The starting design is a 65-residue minibinder that lays its second and third helices, with the neighboring loops, against an M67 family metallopeptidase from an Alphaproteobacteria bacterium. All the structures and binding outcomes described here come from prediction, not from measurement.

Target sequence: MTVSAVSLAAADLAALARAAEETFPDEACAILEGTVTGTVVQVERVHLAPNVAADRRLAFEVDPRVLLRLHRELRGTPRDIVGVWHSHPDGNATPSATDFARTYDPSLAWIITGVTGAGATASRAFRVDSVAFAEVALTERRS

Starting binder sequence: MSLEELKELVKELISEVIERRINPFLYRFKEFIDEIDEEDEEFVKEFLSKMARKLEKVLEEEEKR

Predicted complex (target, then binder):
């Protein structure tokens, strides 16, 4: 099955944009919880996570304590970790070679939000292909 | 497999992904494995087993490149 879209609530996308702005010029990151319906990744909750990378302006690494906590919370439910979000402080929502190197779970969808000193810019969504990221639709749900 | 054996397996898989992709950012996750302080052994095994399967899949894809 190949992901064709990532869907999330407009309020969640706004919260991610605010987190990117508040964290600028460091990269911000989050874990995306939800389900997969057909080819659509349905993001139902966003979990902001501390960026624990050594140089947070250039990279992100999600605090693994968040991953362990979510594993506990989602145990026995139909929801799972379905994706990761991070911001790019150069304003470019395009995944990098470094982003691809950090793919340790190729099933996850990625959302990237560009951000500058003037604020958040575009958000874009991607799936992991065996050779690269491939862009997919990013849709906002009405609540 | 014992919990300690599974922890060592996951750390080894992480090291292999880092080495093949030159991905230094997983070092903090590797350190975290030794820091897990949960009494529910089955819960921790489920978490580590899930991570091992994901890392094995990444390594499998790297072998094909």
């Amino acid at each position: 099955m190949t992901v064709s879209a990532v869907s999330l609530a407009a309020a969640d996308l706004a919260a991610l944009a605010r987190a990117a702005e508040e964290t600028f010029p460091d990269e911000a990151c989050a874990i995306l919880e939800g389900t997969v319906t057909g080819t659509v990744v349905q993001v139902e909750r966003v979990h902001l996570a501390p960026n624990v990378a050594a140089d947070r302006r250039l990279a992100f690494e999600v605090d693994p304590r968040v991953l362990l906590r979510l594993h506990r919370e989602l145990r026995g439910t139909p929801r799972d970790i379905v994706g990761v979000w991070h911001s790019h402080p150069d304003g470019n929502a395009t995944p990098s070679a470094t982003d691809f190197a950090r793919t340790y779970d190729p099933s996850l969808a990625w959302i990237i939000t560009g951000v500058t000193g003037a604020g958040a810019t575009a958000s874009r969504a991607f799936r992991v292909d065996s050779v690269a990221f491939a862009e997919v639709a990013l849709t906002e749900r009405r609540s | 497999m014992s919990l300690e054996e599974l922890k060592e397996l996951v750390k080894e898989l992480i090291s292999e992904v880092i080495e093949r992709r030159i991905n230094p950012f997983l070092y903090r996750f590797k350190e975290f494995i030794d820091e897990i302080d949960e009494e529910d052994e089955e819960f921790v095994k489920e978490f580590l087993s899930k991570m091992a399967r994901k890392l094995e899949k990444v390594l499998e894809e790297e072998e094909k490149r």

The binder's Phe29, Phe32, Phe43 and Phe47 gather around a target helix that presents Pro64, Leu67, Leu68 and His71. Salt bridges border this patch, joining binder Glu35 to target Arg65, binder Glu38 to target Arg72, and binder Asp40 and Glu46 to target Arg75. At a second patch, the binder's Leu26, Met51 and Val58 meet Tyr104 in a target loop, while binder Lys54 pairs with target Asp105.

The first mutant has valine in place of Phe47, in the third helix, and is predicted to be a looser binder than the starting design. The phenylalanine lies against target Leu67, Leu68 and His71 and also makes a backbone hydrogen bond with that histidine. With valine, no reliable binding arrangement emerges. A short, branched side chain probably cannot cover the surface that the ring does.

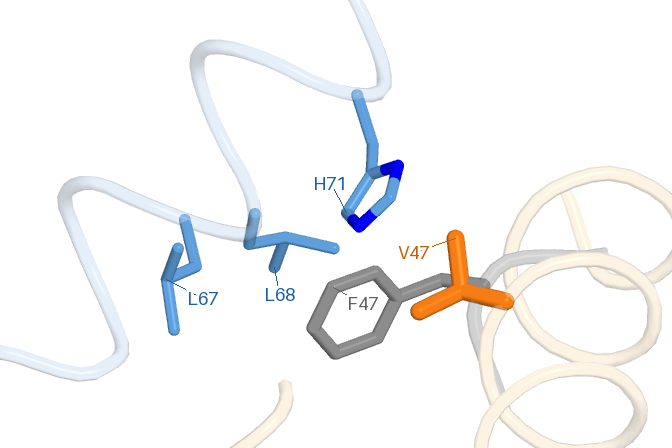
Valine (orange) in place of Phe47 (gray), with target Leu67, Leu68 and His71 in blue. These views use one predicted model apiece and draw its polar contacts as dashes; a bond that most other predictions lack is treated as absent in the text.

If the binder is given glutamine in place of Glu46, binding is expected to go down. This third-helix glutamate forms a salt bridge with target Arg75, and the mutant cannot be placed on the target with confidence. Glutamine has nearly the same shape but no charge, which suggests that the charge is what counts.

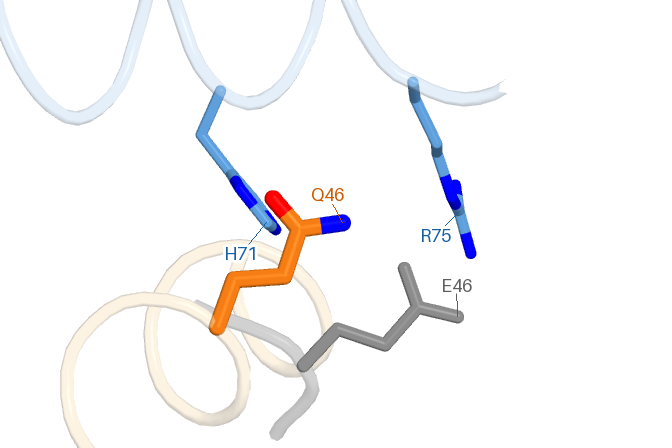
Glutamine in place of Glu46, overlaid on the earlier design's pose, with target His71 and Arg75.

Consider glutamine in place of Glu42, one helical turn earlier. Relative to the starting design, predicted affinity is lowered. Glu42 only grazes target Arg75, so direct contact hardly explains why the mutant lacks a settled pose. A longer-range attraction to the target's arginines may be involved.

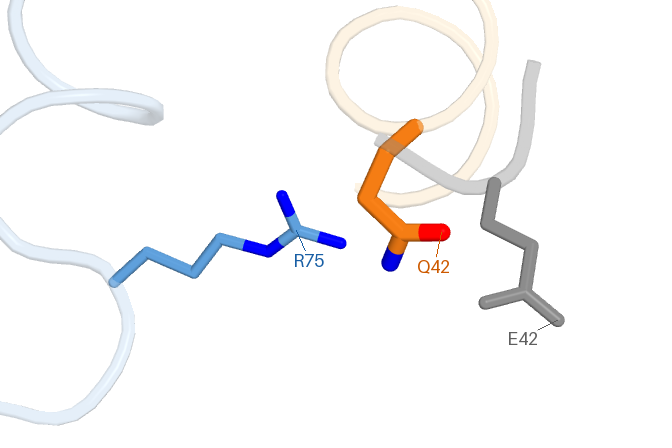
Glutamine in place of Glu42, overlaid on the earlier design's pose, with target Arg75.

Leucine in place of Phe43, in the third helix, is computed to be a probable improvement. The phenylalanine touches target Leu68, His71, Arg72 and Arg75. Leucine gives up Leu68, keeps the others and adds a backbone hydrogen bond with His71. Elsewhere, binder Phe25 reaches target Tyr104, and binder Arg28 shifts its packing from target Glu61 to Pro64. The smaller nonpolar side chain may let the whole binder settle a little differently. This mutant becomes the best design so far, and Leu43 is carried forward.

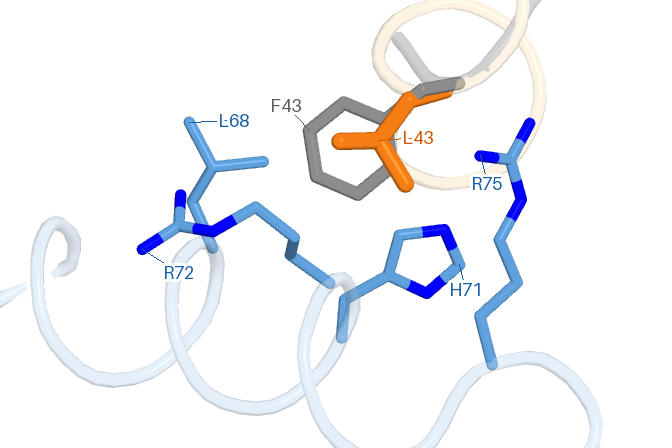
Leucine in place of Phe43, with target Leu68, His71, Arg72 and Arg75.

In silico, the affinity of the mutant with alanine in place of Lys54 declines sharply relative to the best design so far. From the third helix, the lysine rests against target Asp105 and forms a salt bridge with it. Alanine has neither the reach nor the charge to do so, a likely reason that no dependable complex is found.

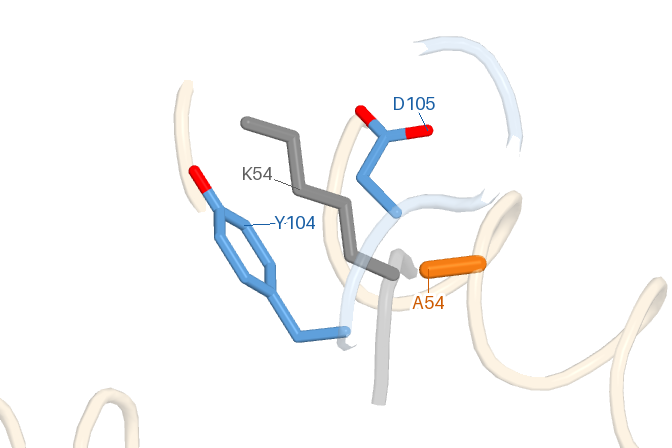
Alanine in place of Lys54, with target Tyr104 and Asp105.

The binder with alanine in place of Phe32 is modelled as gripping the target less tightly. The ring extends from the second helix over target Pro64, Arg65 and Leu68, and without it the binder's position is uncertain. A methyl group presumably leaves much of that surface uncovered.

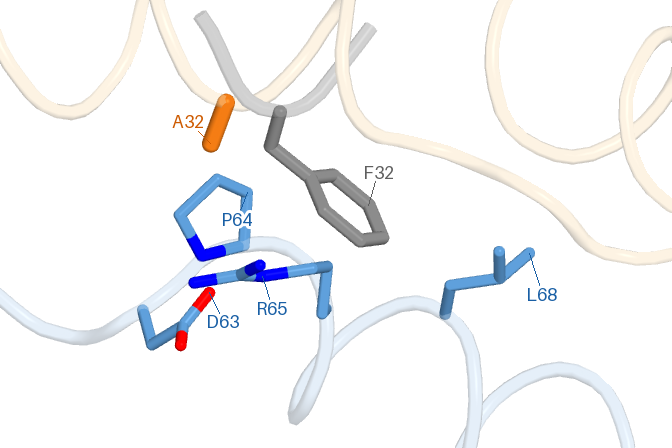
Alanine in place of Phe32, with target Asp63, Pro64, Arg65 and Leu68.

The next change is alanine in place of Leu26, and the result is predicted to be a far looser binder than the best design so far. This second-helix leucine leans on target Tyr104, whereas the mutant has no well-defined pose. Shortening the side chain may open a gap beside the tyrosine ring, or weaken the binder's own packing.

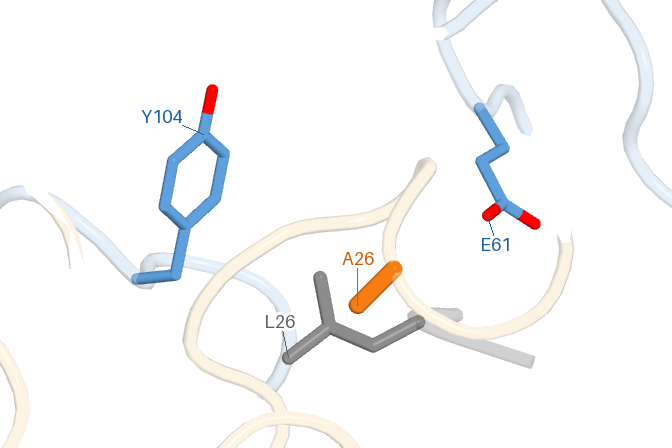
Alanine in place of Leu26, overlaid on the earlier design's pose, with target Glu61 and Tyr104.

If asparagine is put in place of Phe47, predicted binding goes down steeply. The ring's fit against target Leu67, Leu68 and His71 gives way to an unresolved interface. Asparagine is small and polar, and leucine side chains offer its amide no hydrogen-bonding partner, so burying it here is probably costly.

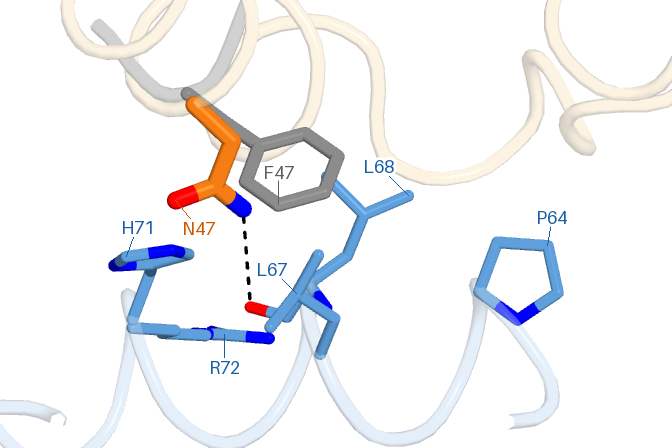
Asparagine in place of Phe47, with target Pro64, Leu67, Leu68, His71 and Arg72.

Consider methionine in place of Phe47. Relative to the best design so far, computed affinity is greatly lowered. Although methionine is large and nonpolar, it yields no convincing pose against target Leu67, Leu68 and His71. Hydrophobicity alone seems insufficient: a flexible chain may be a poor substitute for a flat, rigid ring.

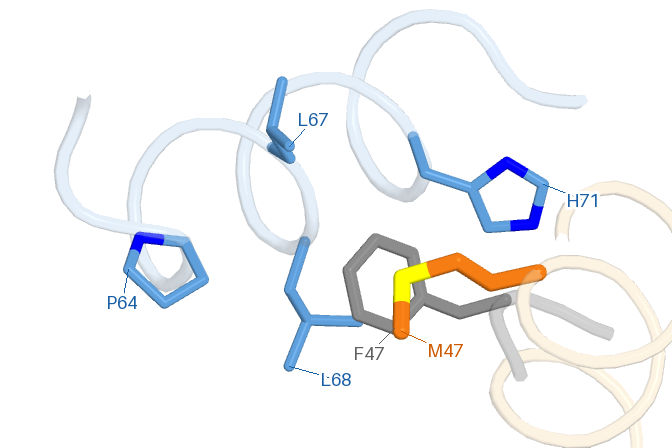
Methionine in place of Phe47, with target Pro64, Leu67, Leu68 and His71.

Lysine in place of Leu43 is, by prediction, a probable impairment, and a large one. Leucine nestles among target His71, Arg72 and Arg75, but the lysine mutant finds no clear seat. Both phenylalanine and leucine can lie along the hydrocarbon stems of arginines, whereas a positive charge is likely to be repelled by their tips.

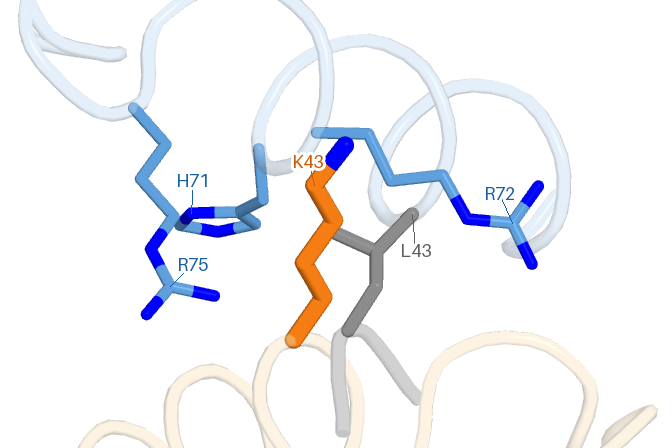
Lysine in place of Leu43, with target His71, Arg72 and Arg75.

With tyrosine in place of Phe47, affinity in silico declines relative to the best design so far. Tyrosine preserves the packing against target Leu67, Leu68 and His71, as well as the backbone hydrogen bond. Binder Phe25 gains contact with target Ala101, while binder Leu43 loses its hydrogen bond with target His71. These shifts do not clearly explain the decline. The ring appears to hold the pose, but its added hydroxyl may sit poorly in largely nonpolar surroundings.

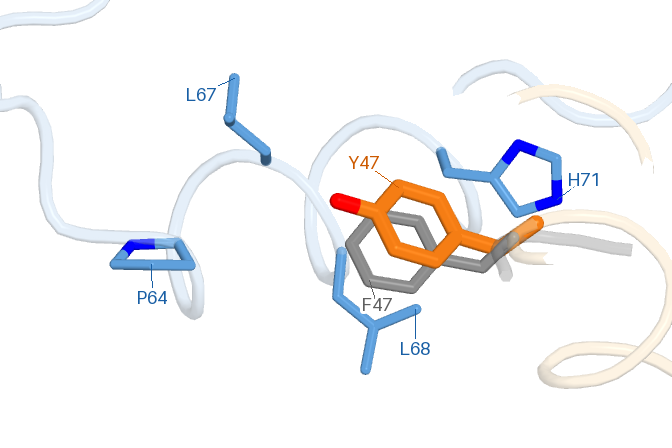
Tyrosine in place of Phe47, with target Pro64, Leu67, Leu68 and His71.

The form with glutamine in place of Arg21 is expected to grip the target much less tightly. In the best design so far, this arginine reaches from the loop before the second helix to touch target Ala101 and hydrogen-bond with Thr103. The mutant's placement is unreliable, perhaps because glutamine, though able to form hydrogen bonds, is shorter and uncharged.

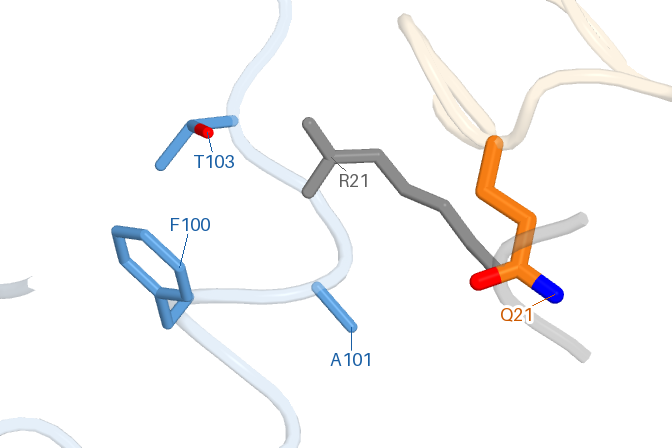
Glutamine in place of Arg21, with target Phe100, Ala101 and Thr103.

Lysine in place of Glu42 is evaluated next, and the resulting binder is computed to be far looser than the best design so far. The glutamate merely brushes target Arg75, yet replacing it again leaves the pose in doubt. Electrostatics would account for both mutants at this position: glutamine removes an attraction to the arginine-rich surface, and lysine turns it into a repulsion.

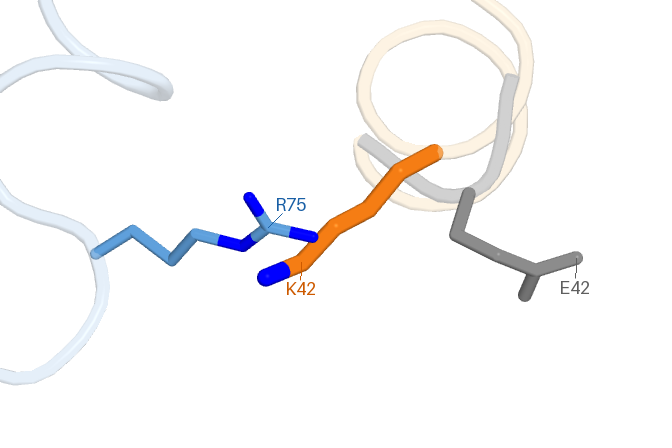
Lysine in place of Glu42, overlaid on the earlier design's pose, with target Arg75.

If the binder receives glutamate in place of Ile22, predicted binding goes up greatly. The isoleucine, in the loop before the second helix, has no consistent contact with the target, and the glutamate only skims target Ala101 and Arg102. Farther away, binder Lys50 gains packing against target His71, and binder Val58 against target Pro106. Local contacts do not explain so large a gain. The acid may suit an exposed loop better than isoleucine does, or be drawn toward the target's Arg102. The best design so far now carries both Glu22 and Leu43.

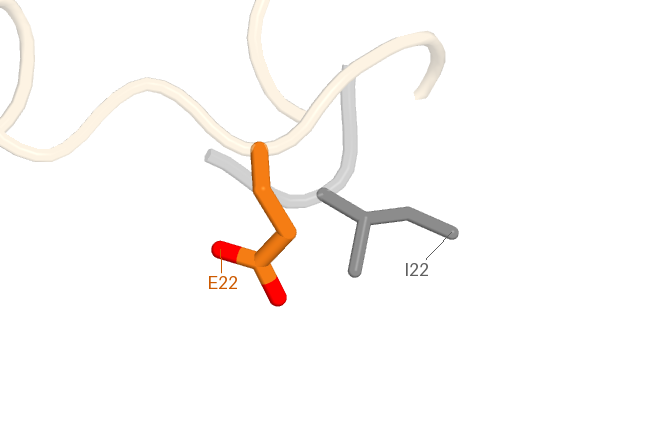
Glutamate in place of Ile22, with no target residue near enough to be drawn.

Consider isoleucine in place of the binder's Glu61, near the end of the third helix. Relative to the best design so far, modelled affinity is neither raised nor lowered appreciably. Isoleucine keeps the contact with target Ser130 and adds Pro106, but binder Arg21 loses a hydrogen bond to the backbone of target Phe100. The gain and loss may offset each other, and the change is not kept.

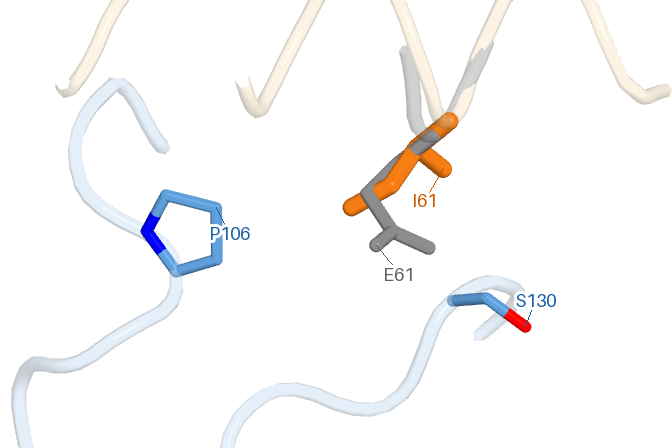
Isoleucine in place of binder Glu61, with target Pro106 and Ser130.

Phenylalanine in place of Met51 is predicted to be a probable wash. Either side chain meets target Tyr104 from the third helix. With the ring present, however, binder Leu26 loses touch with that tyrosine, and target His71 loses both its hydrogen bond with binder Leu43 and its packing with binder Lys50. Extra bulk seems to rearrange the interface without benefit, and methionine stays.

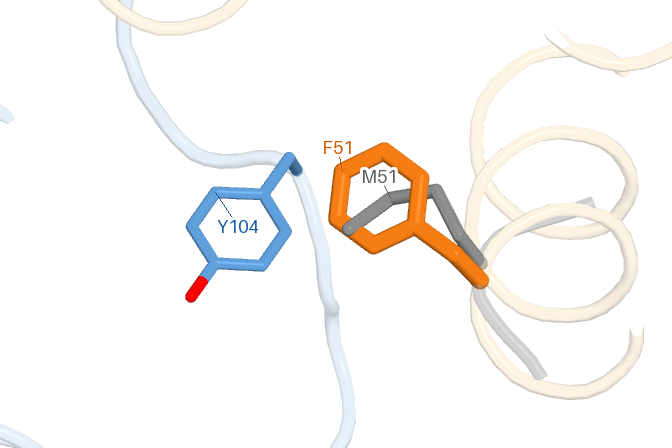
Phenylalanine in place of Met51, with target Tyr104.

In silico, the mutant with aspartate in place of Glu38 has an affinity on par with the best design so far. From the loop between the second and third helices, either acid forms a salt bridge with target Arg72. The loop may have enough give to accommodate the shorter side chain. Glu38 is retained.

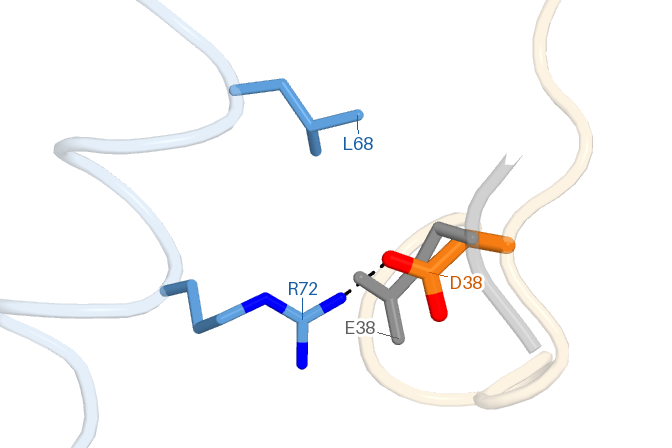
Aspartate in place of Glu38, with target Leu68 and Arg72.

The binder with tryptophan in place of Phe32 is computed to grip the target about as tightly. The larger ring covers the same target residues, Pro64, Arg65 and Leu68, while binder Leu43 loses its hydrogen bond with target His71. Taken with the alanine mutant, this suggests that the site rewards a large side chain but that phenylalanine is large enough. The change is not carried forward.

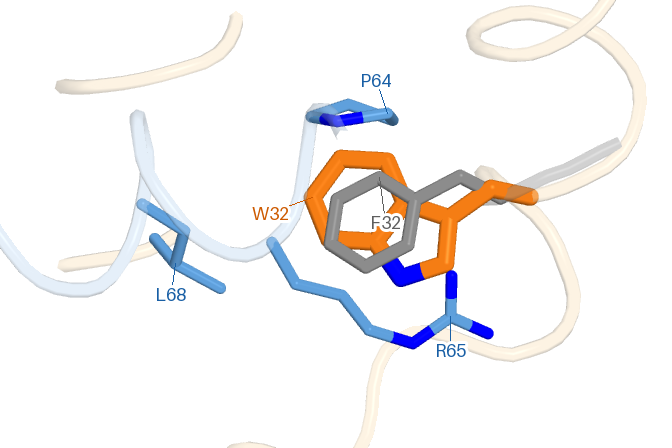
Tryptophan in place of Phe32, with target Pro64, Arg65 and Leu68.

When aspartate in place of Glu46 is evaluated, the result is predicted to be about as tight a binder as the best design so far. The shorter acid trades the salt bridge with target Arg75 for packing and a hydrogen bond with His71. Backbone hydrogen bonds are lost between binder Arg21 and target Phe100, and between binder Leu43 and target His71. Since aspartate is tolerated where glutamine is not, negative charge may matter more than the particular salt bridge. Glu46 stays.

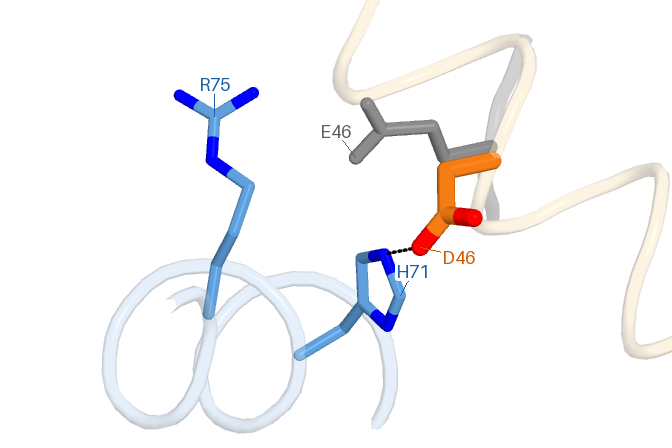
Aspartate in place of Glu46, with target His71 and Arg75.

The best design overall has glutamate in place of Ile22 and leucine in place of Phe43. It is predicted to bind far better than the starting design, and its interface is modelled with confidence.

Final binder sequence: MSLEELKELVKELISEVIERRENPFLYRFKEFIDEIDEEDEELVKEFLSKMARKLEKVLEEEEKR

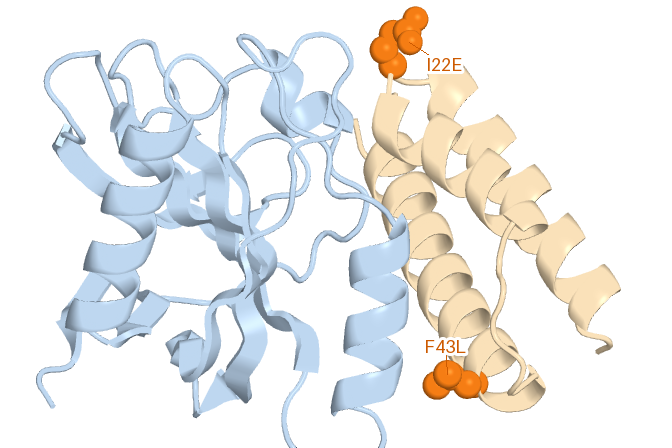
The whole final complex, with the target in pale blue, the binder in pale orange, and binder Glu22 and Leu43 as orange spheres.

Against this target, the predictions favor a nonpolar center over the helix bearing Pro64, Leu67, Leu68 and His71. Binder position 47 does best with phenylalanine, ahead of valine, asparagine, methionine and even tyrosine. Position 32 accepts phenylalanine or tryptophan but suffers with alanine. Position 43 prefers leucine to phenylalanine and fares badly with lysine.

Around that center, the predictions favor acids facing the target's Arg65, Arg72 and Arg75. Aspartate serves about as well as glutamate at binder positions 38 and 46, but neutralizing position 42 or 46, or making position 42 positive, is best avoided.

At the second patch, spanning target Phe100 to Pro106, the favored binder keeps Leu26 against target Tyr104, Lys54 paired with target Asp105, and Arg21 hydrogen-bonded to target Thr103. The shorter replacement tried at each carries a heavy predicted cost, while a ring at binder position 51 or a nonpolar side chain at binder position 61 brings no clear gain. At binder position 22, near target Arg102, the predictions strongly favor glutamate over isoleucine, even though it makes little direct contact.